# Nanobody design against a Chloroflexota Cro/Cl family regulator

The target is a Cro/Cl family transcriptional regulator from Chloroflexota.

Target sequence: MMAYWRVREIAEPERWSARKLAQASGLAYNTVWLIWTGKAKRADLETLEAIARVLKVTPGELIGSGEGATTVQEA

Starting nanobody, numbered sequentially along the chain: QVQLVESGGGSVQAGGSLRLSCAASGSISSIRVMGWFRQAPGKEREGVAALRTLSRLTYYANSVKGRFTVSLDNAKNTVYLQMNSLKPEDTALYYCAAAEEIPVYPYDDSEYDYWGQGTQVTVSA

In silico complex, binder last:
């Protein structure tokens, strides 16, 4: 299973870039880049909260599960 | 410079369904969120559902989760509210609203810039 990052999926359609998101979140660019590309294997709760606040979502929405329950794009 | 026109309201018995439409026109490329609000007589206007136009993230008030679905047809610049399992408590004047900036709280009507005239939904017991 399992978990994967939804940060790019949420942010890129809303015209964010990894660099802009890092700047707005107050996070190091490399930290956000690893999350954006899906390569980060961990992140502090503080990091999730910072990104979630900028994107105006909950921290839980930044992480998906591998169930393939992606029906939003077709509605 | 955005105009919103609701349609699809009407009368239905409890347990029934209705689909509301909100057609947007004008300077719509700047709109980031479209939402549905409702106001019953003598009550405050309350948020029902909202949708971000670019990412398609959706929001629902607890009282309508599982029964109402908001969606967007970009080709028609139209947002829909599918209302299933309707209850008499859903009786209200339903408004479409749009915002140029994503609201911090999507149910806060003060964060929305443009409003339709409303369409009446009446659900009889």
């Amino acid at each position: 299973m399992m978990a994967y990052w939804r940060v790019r999926e949420i942010a890129e359609p809303e015209r964010w870039s990894a660099r802009k998101l890092a700047q707005a979140s107050g996070l190091a660019y490399n930290t956000v880049w690893l999350i954006w590309t899906g390569k980060a294997k961990r992140a502090d709760l503080e990091t999730l909260e910072a990104i979630a606040r900028v994107l105006k979502v909950t921290p839980g929405e930044l992480i998906g599960s591998g169930e393939g329950a992606t029906t939003v794009q077709e509605a | 410079q955005v105009q919103l026109v609701e349609s699809g309201g009407g009368s239905v018995q409890a347990g029934g369904s209705l689909r509301l439409s909100c057609a947007a026109s004008g300077s719509i490329s700047s709109i980031r969120v479209m939402g549905w609000f409702r106001q019953a007589p003598g009550k405050e206007r309350e948020g029902v559902a909202a949708l971000r136009t670019l990412s398609r993230l959706t929001y629902y008030a607890n009282s309508v989760k599982g029964r109402f679905t908001v969606s967007l047809d970009n080709a028609k610049n139209t947002v829909y509210l599918q209302m299933n399992s309707l209850k008499p408590e859903d009786t209200a004047l339903y408004y479409c609203a749009a915002a140029e900036e994503i609201p911090v709280y999507p149910y806060d009507d003060s964060e929305y810039d443009y409003w339709g005239q409303g369409t009446q939904v009446t659900v009889s017991a």

All structures and binding outcomes described here are predicted by computation, and none has been measured.

1. The nanobody swaps L54->F/S55->T/L57->G, all in CDR2, score far below the starting design. At the start, L54 rests against target P13 and E14, S55 hydrogen bonds to that glutamate, and L57 grazes target R6, I10 and V57. The variant cannot be placed reliably on the target. Extra bulk at 54 and 55 may crowd the site, or glycine may loosen the loop.

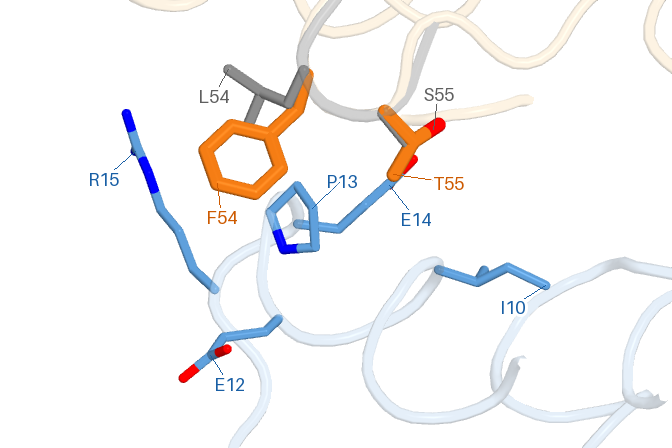
S55->T/L54->F overlaid on the earlier pose, with old side chains in gray, new ones in orange, and target residues, including I10, P13 and E14, in blue. Throughout, dashed lines are the polar contacts of just the one model drawn; some don't hold up in repeat predictions, and the text doesn't count them.

2. R32->I/P103->Y, again made on the starting design, gives a large predicted loss. R32 in CDR1 sits near the like charge of target R15, and P103 in CDR3 brushes target K56. Removing a repulsion should help in principle, yet no dependable binding mode emerges. Proline may be holding CDR3 in shape, or R32 may matter in a way its contacts do not show.

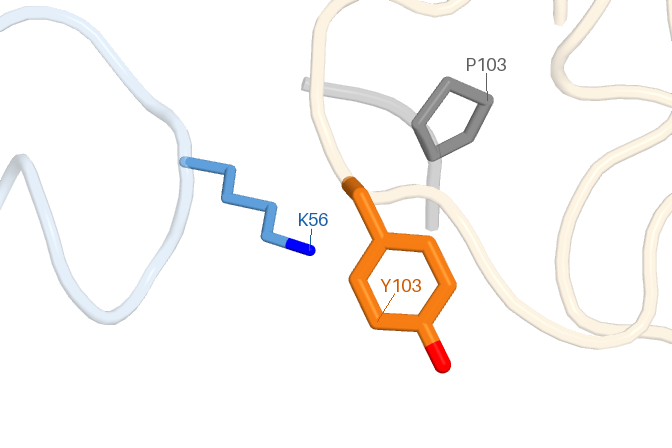
P103->Y beside target K56, with the variant superimposed on the earlier pose.

3. S55->D/Y59->W/I102->Q scores far below the start. In the original, I102 in CDR3 lies against target K56 and hydrogen bonds to it through the backbone, while Y59 in CDR2 only just reaches that lysine. Aspartate at 55 would put a negative charge beside target E14, a plausible source of repulsion. The variant's placement is uncertain, however, and the other swaps could be as costly.

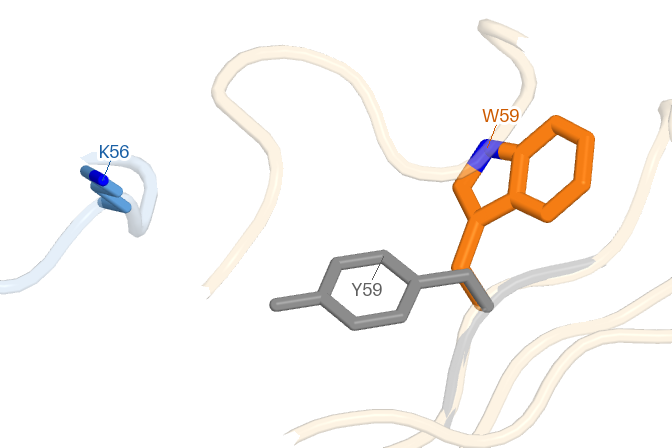
Y59->W near target K56, shown in the earlier design's pose.

4. L57->A/V104->D/Y105->F brings a large predicted loss against the start. None of these residues is much engaged beforehand: L57 skims target R6, I10 and V57, V104 in CDR3 lightly meets target K56, and Y105 has no consistent partner. Such slight contacts do not explain why the variant lacks a credible pose.

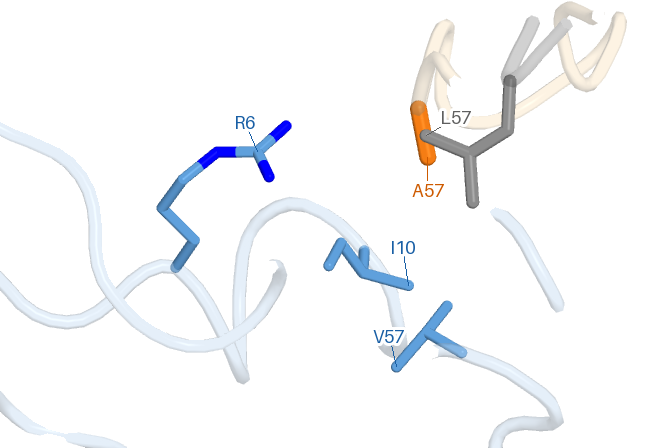
L57->A with target R6, I10 and V57.

5. V104->D alone scores above the start and becomes the current lead. Where valine only grazed target K56, aspartate forms a salt bridge with it, and this charge pairing probably accounts for the gain. Binder L57 also settles against target I10. Since the same swap is part of variant 4, the loss there appears to come from adding L57->A, Y105->F or both.

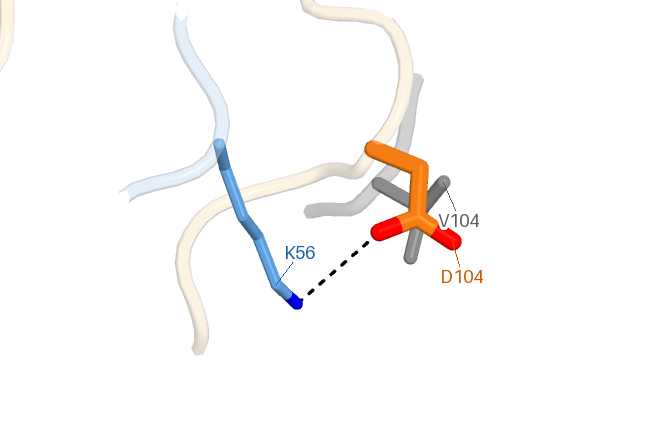
V104->D next to target K56.

6. With D104 carried forward, S55->G/L57->H/P103->R scores far below the current lead. Glycine cannot make the side-chain hydrogen bond from S55 to target E14, histidine is a more polar partner than leucine for target I10, and arginine brings positive charge near target K56. Any of these could contribute, but the modelled complex is too uncertain to tell them apart.

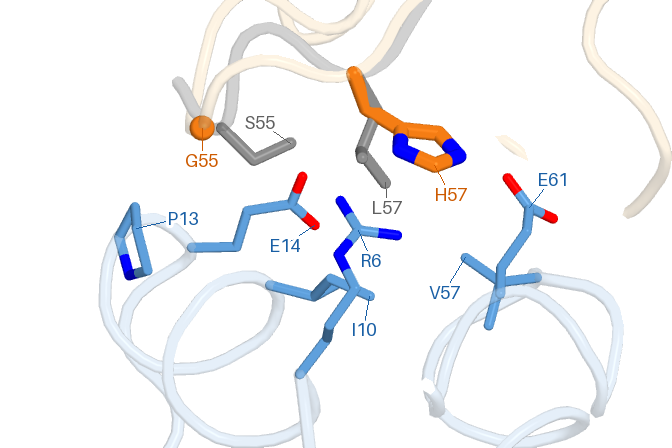
L57->H/S55->G laid over the earlier pose, among target residues including R6, I10, E14 and V57.

7. L54->Q/S55->T/D104->S is a large predicted loss. In the current lead, L54 and S55 both lie against target E14, and D104 pairs with target K56. Serine gives up that charge pairing, glutamine makes 54 polar, and the variant finds no clear position. S55->T also appears in variant 1, so its branched side chain may fit poorly, though neither variant isolates it.

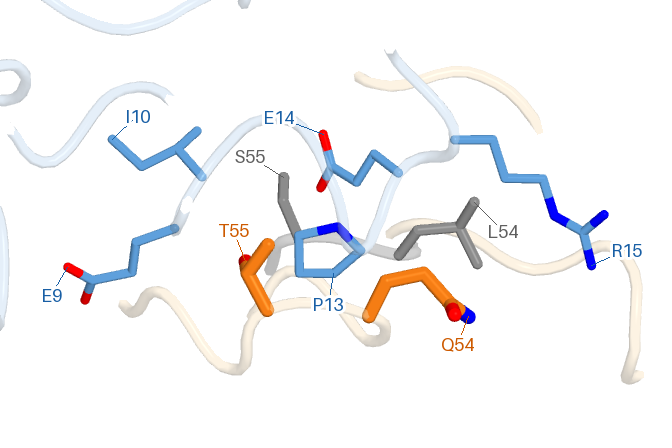
S55->T/L54->Q with target E9, I10, P13, E14 and R15.

8. R52->I/D104->T scores far below the current lead. R52 in CDR2 ties two stretches of the target together, forming a salt bridge with E14 and hydrogen bonds to the backbone of L55 and K56. An isoleucine side chain can do neither, and threonine at 104 lacks the charge that pairs with target K56. Losing these polar links together is a likely reason that no reliable pose remains.

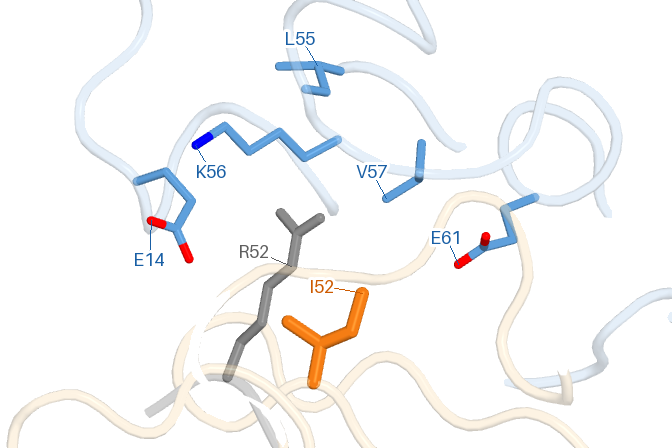
R52->I with target E14, L55, K56, V57 and E61.

9. Y107->I scores about level with the current lead and is not kept. Neither tyrosine nor isoleucine at this CDR3 position holds a lasting contact with the target, which suggests that the aromatic ring and its hydroxyl add little to this interface.

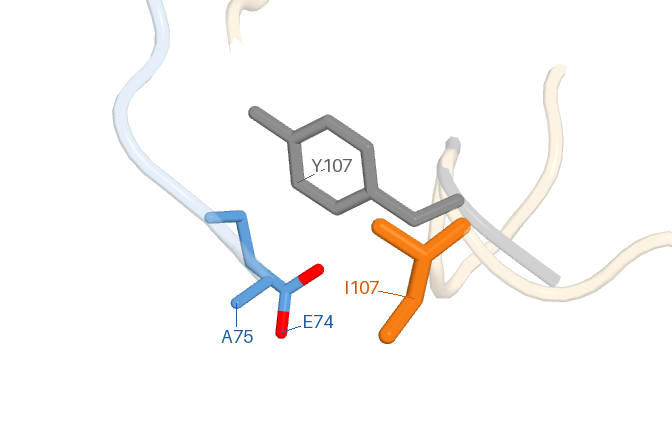
Y107->I near target E74 and A75, with the old binder superimposed on the new pose.

10. T53->V/T58->A leaves the prediction essentially unchanged, so the current lead stands. Both swaps remove a hydroxyl from CDR2. Position 53 has no regular target partner before or after. A58 comes to rest against target Q73, near the end of the chain, where T58 had no stable contact. The pose also moves, with no net benefit.

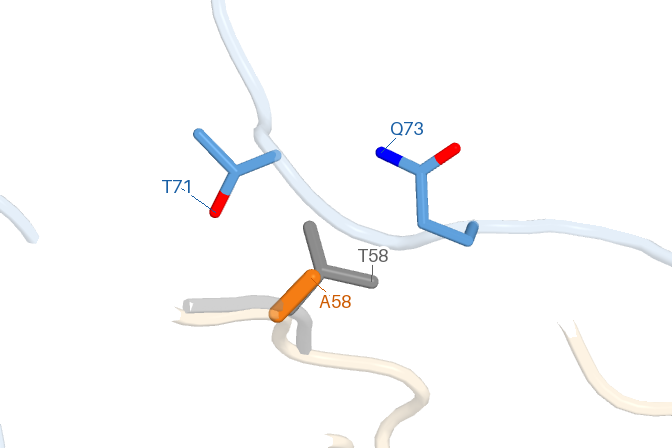
T58->A with target T71 and Q73.

11. R52->Y/L54->T/I102->Q produces a large predicted loss. Tyrosine cannot reproduce the salt bridge from R52 to target E14. The other swaps put polar groups where L54 leans on target E14 and I102 on target K56, possibly weakening contact with the hydrocarbon portions of those side chains. The variant has no well-defined placement, and the cost of each swap is unresolved.

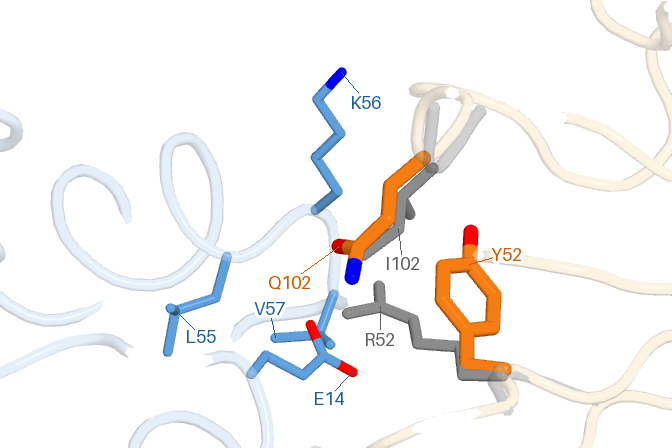
R52->Y/I102->Q overlaid on the earlier pose, with target E14, L55, K56 and V57.

12. S55->N/T58->A/P103->K scores above the current lead, and all three swaps are carried forward. N55 keeps the hydrogen bond that serine made to target E14, adds one to the backbone of target I10, and fits against target I10, P13 and E14. A58 only brushes target V72, and K103, like the proline before it, just reaches target K56. The binder shifts, and I102 loses its backbone hydrogen bond to that lysine. The longer reach of the asparagine amide is an appealing explanation for the gain, but the swap is not tested alone.

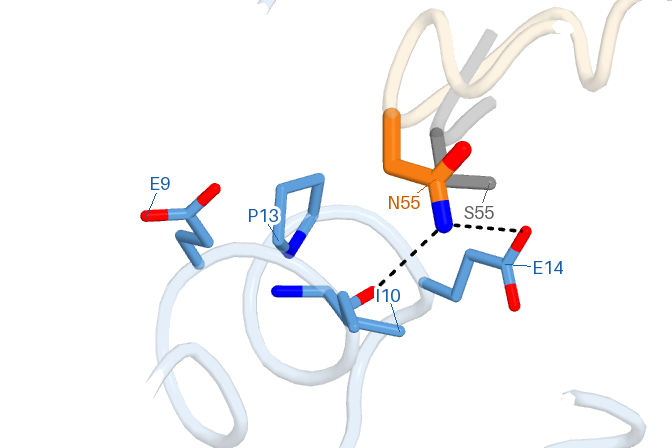
S55->N with target E9, I10, P13 and E14.

13. T53->V/D108->A yields a predicted gain, and this variant becomes the current lead. Neither 53 in CDR2 nor 108 in CDR3 touches the target consistently, before or after, so the contacts do not explain the result. Loop shape or overall charge might be involved. T53->V is also part of the neutral variant 10, but the different background prevents crediting D108->A alone.

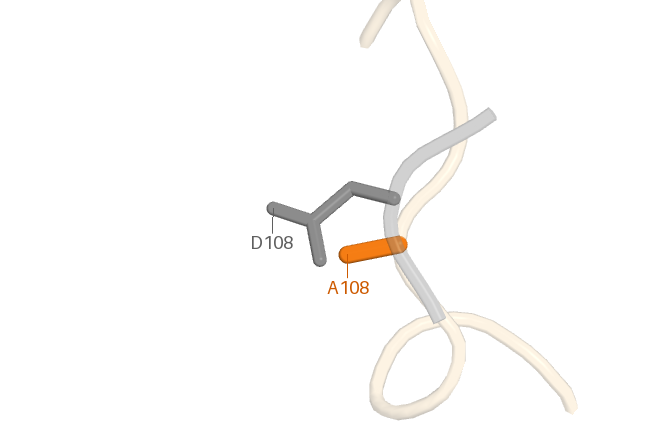
D108->A, with no target residue near enough to be drawn.

14. R52->Y/R56->Y scores far below the current lead. R56 in CDR2 has no steady partner, whereas R52 still links target E14 to the backbone of target L55 and K56. Replacing R52 with a neutral aromatic ring is therefore the likelier reason that the variant cannot be placed with confidence, although an indirect role for R56 remains possible.

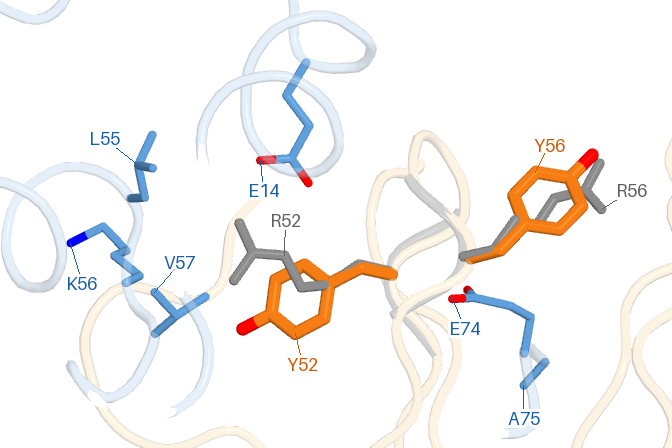
R52->Y/R56->Y in the earlier pose, with target residues including E14, K56, E74 and A75.

15. R52->L on its own causes a large predicted loss. Leucine retains some of arginine's hydrocarbon bulk, but its side chain offers no charge to target E14 and no hydrogen bond donors to the backbone of target L55 and K56. This single swap leaves the binder without a dependable pose, the clearest evidence that R52 anchors the modelled interface.

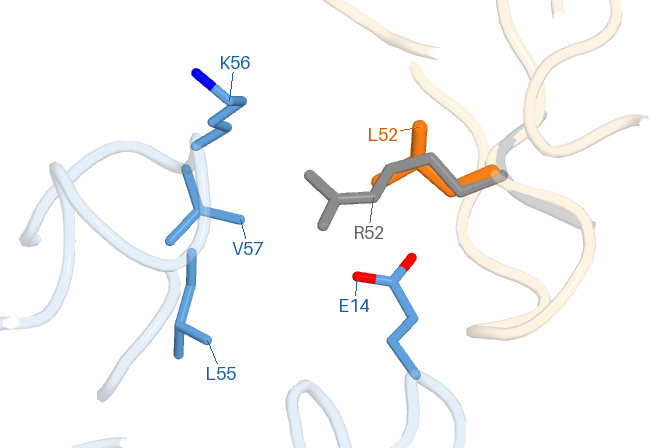
R52->L superimposed on the earlier pose, beside target E14, L55, K56 and V57.

16. R52->I/L54->V/Y107->L scores far below the current lead. The arginine's salt bridge and hydrogen bonds are again removed, valine shortens the side chain lying against target E14, and leucine replaces a tyrosine that now grazes target K56. No convincing complex results. Given variant 15, losing R52 is probably enough, so little can be concluded about the other swaps.

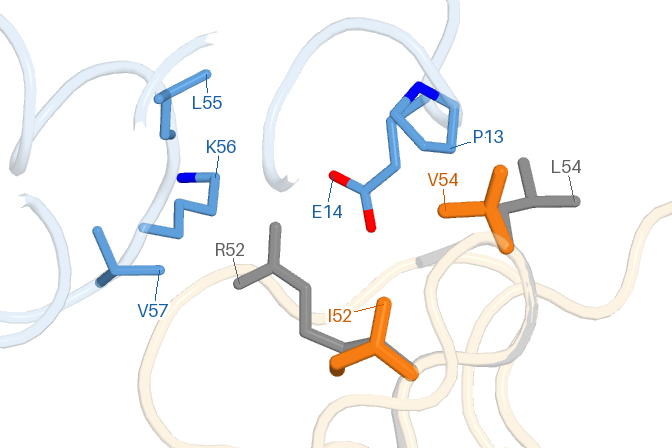
R52->I/L54->V laid over the earlier pose, with target P13, E14, L55, K56 and V57.

17. Y59->L/D104->E/Y105->V scores below the current lead and is not kept. By this stage Y59 lies against target E61 and hydrogen bonds to it, while leucine, lacking the hydroxyl, hardly reaches it. D104 now only skims target K56, and Y105 skims target K56 and T58; their replacements hold no regular contact. The pose shifts, and binder L57 loses its packing against target I10. The missing tyrosine hydrogen bond may contribute, but its effect cannot be separated from the rest.

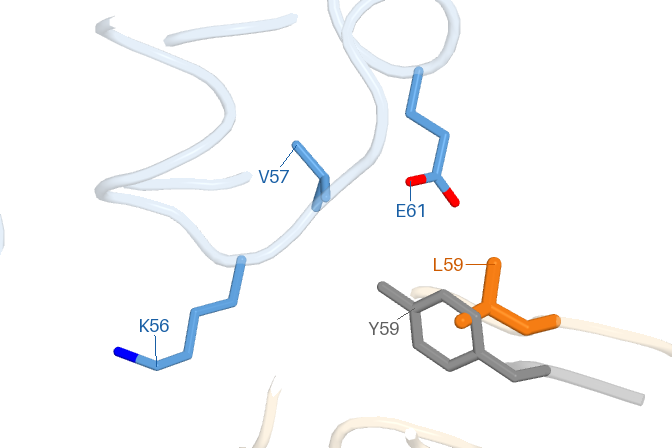
Y59->L with target K56, V57 and E61.

The best design overall is variant 13, which carries T53->V/S55->N/T58->A/P103->K/V104->D/D108->A. It scores far above the start, and its interface is predicted with moderate confidence.

Final sequence: QVQLVESGGGSVQAGGSLRLSCAASGSISSIRVMGWFRQAPGKEREGVAALRVLNRLAYYANSVKGRFTVSLDNAKNTVYLQMNSLKPEDTALYYCAAAEEIKDYPYADSEYDYWGQGTQVTVSA

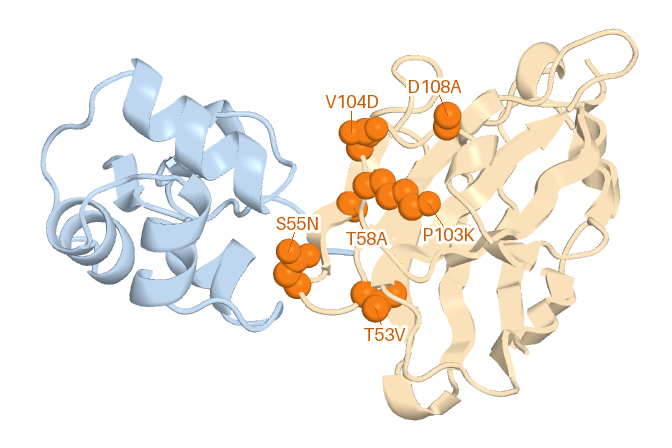
The whole final complex, with the target in pale blue, the binder in pale orange and side chains that differ from the start as orange spheres.

The predictions favor a binder that uses CDR2 to span target I10, P13 and E14 on one side and target L55, K56 and E61 on the other. The best-supported requirement is arginine at binder position 52, which supplies both a positive charge for target E14 and hydrogen bonds to the target backbone. Around it, the favored design has leucines at 54 and 57 to cover target E14 and I10, a small amide at 55 to hydrogen bond to both, and tyrosine at 59 to reach target E61. These preferences rest on combined swaps and are less certain.

In CDR3, the predictions favor contact with target K56, through hydrophobic packing by I102 and, in the final model, a backbone hydrogen bond from K103. Aspartate at 104 gives a predicted gain by itself, although its salt bridge does not persist in the final interface. V53 and A108 help as a pair without any steady target contact.

Above all, the predictions argue against hydrophobic or aromatic replacements for R52. More tentatively, they disfavor replacing L54, shrinking L57, making I102 polar, or putting glycine, threonine or aspartate at 55. Binder R32 remains near the like charge of target R15, and whether relieving that alone would improve predicted binding is untested.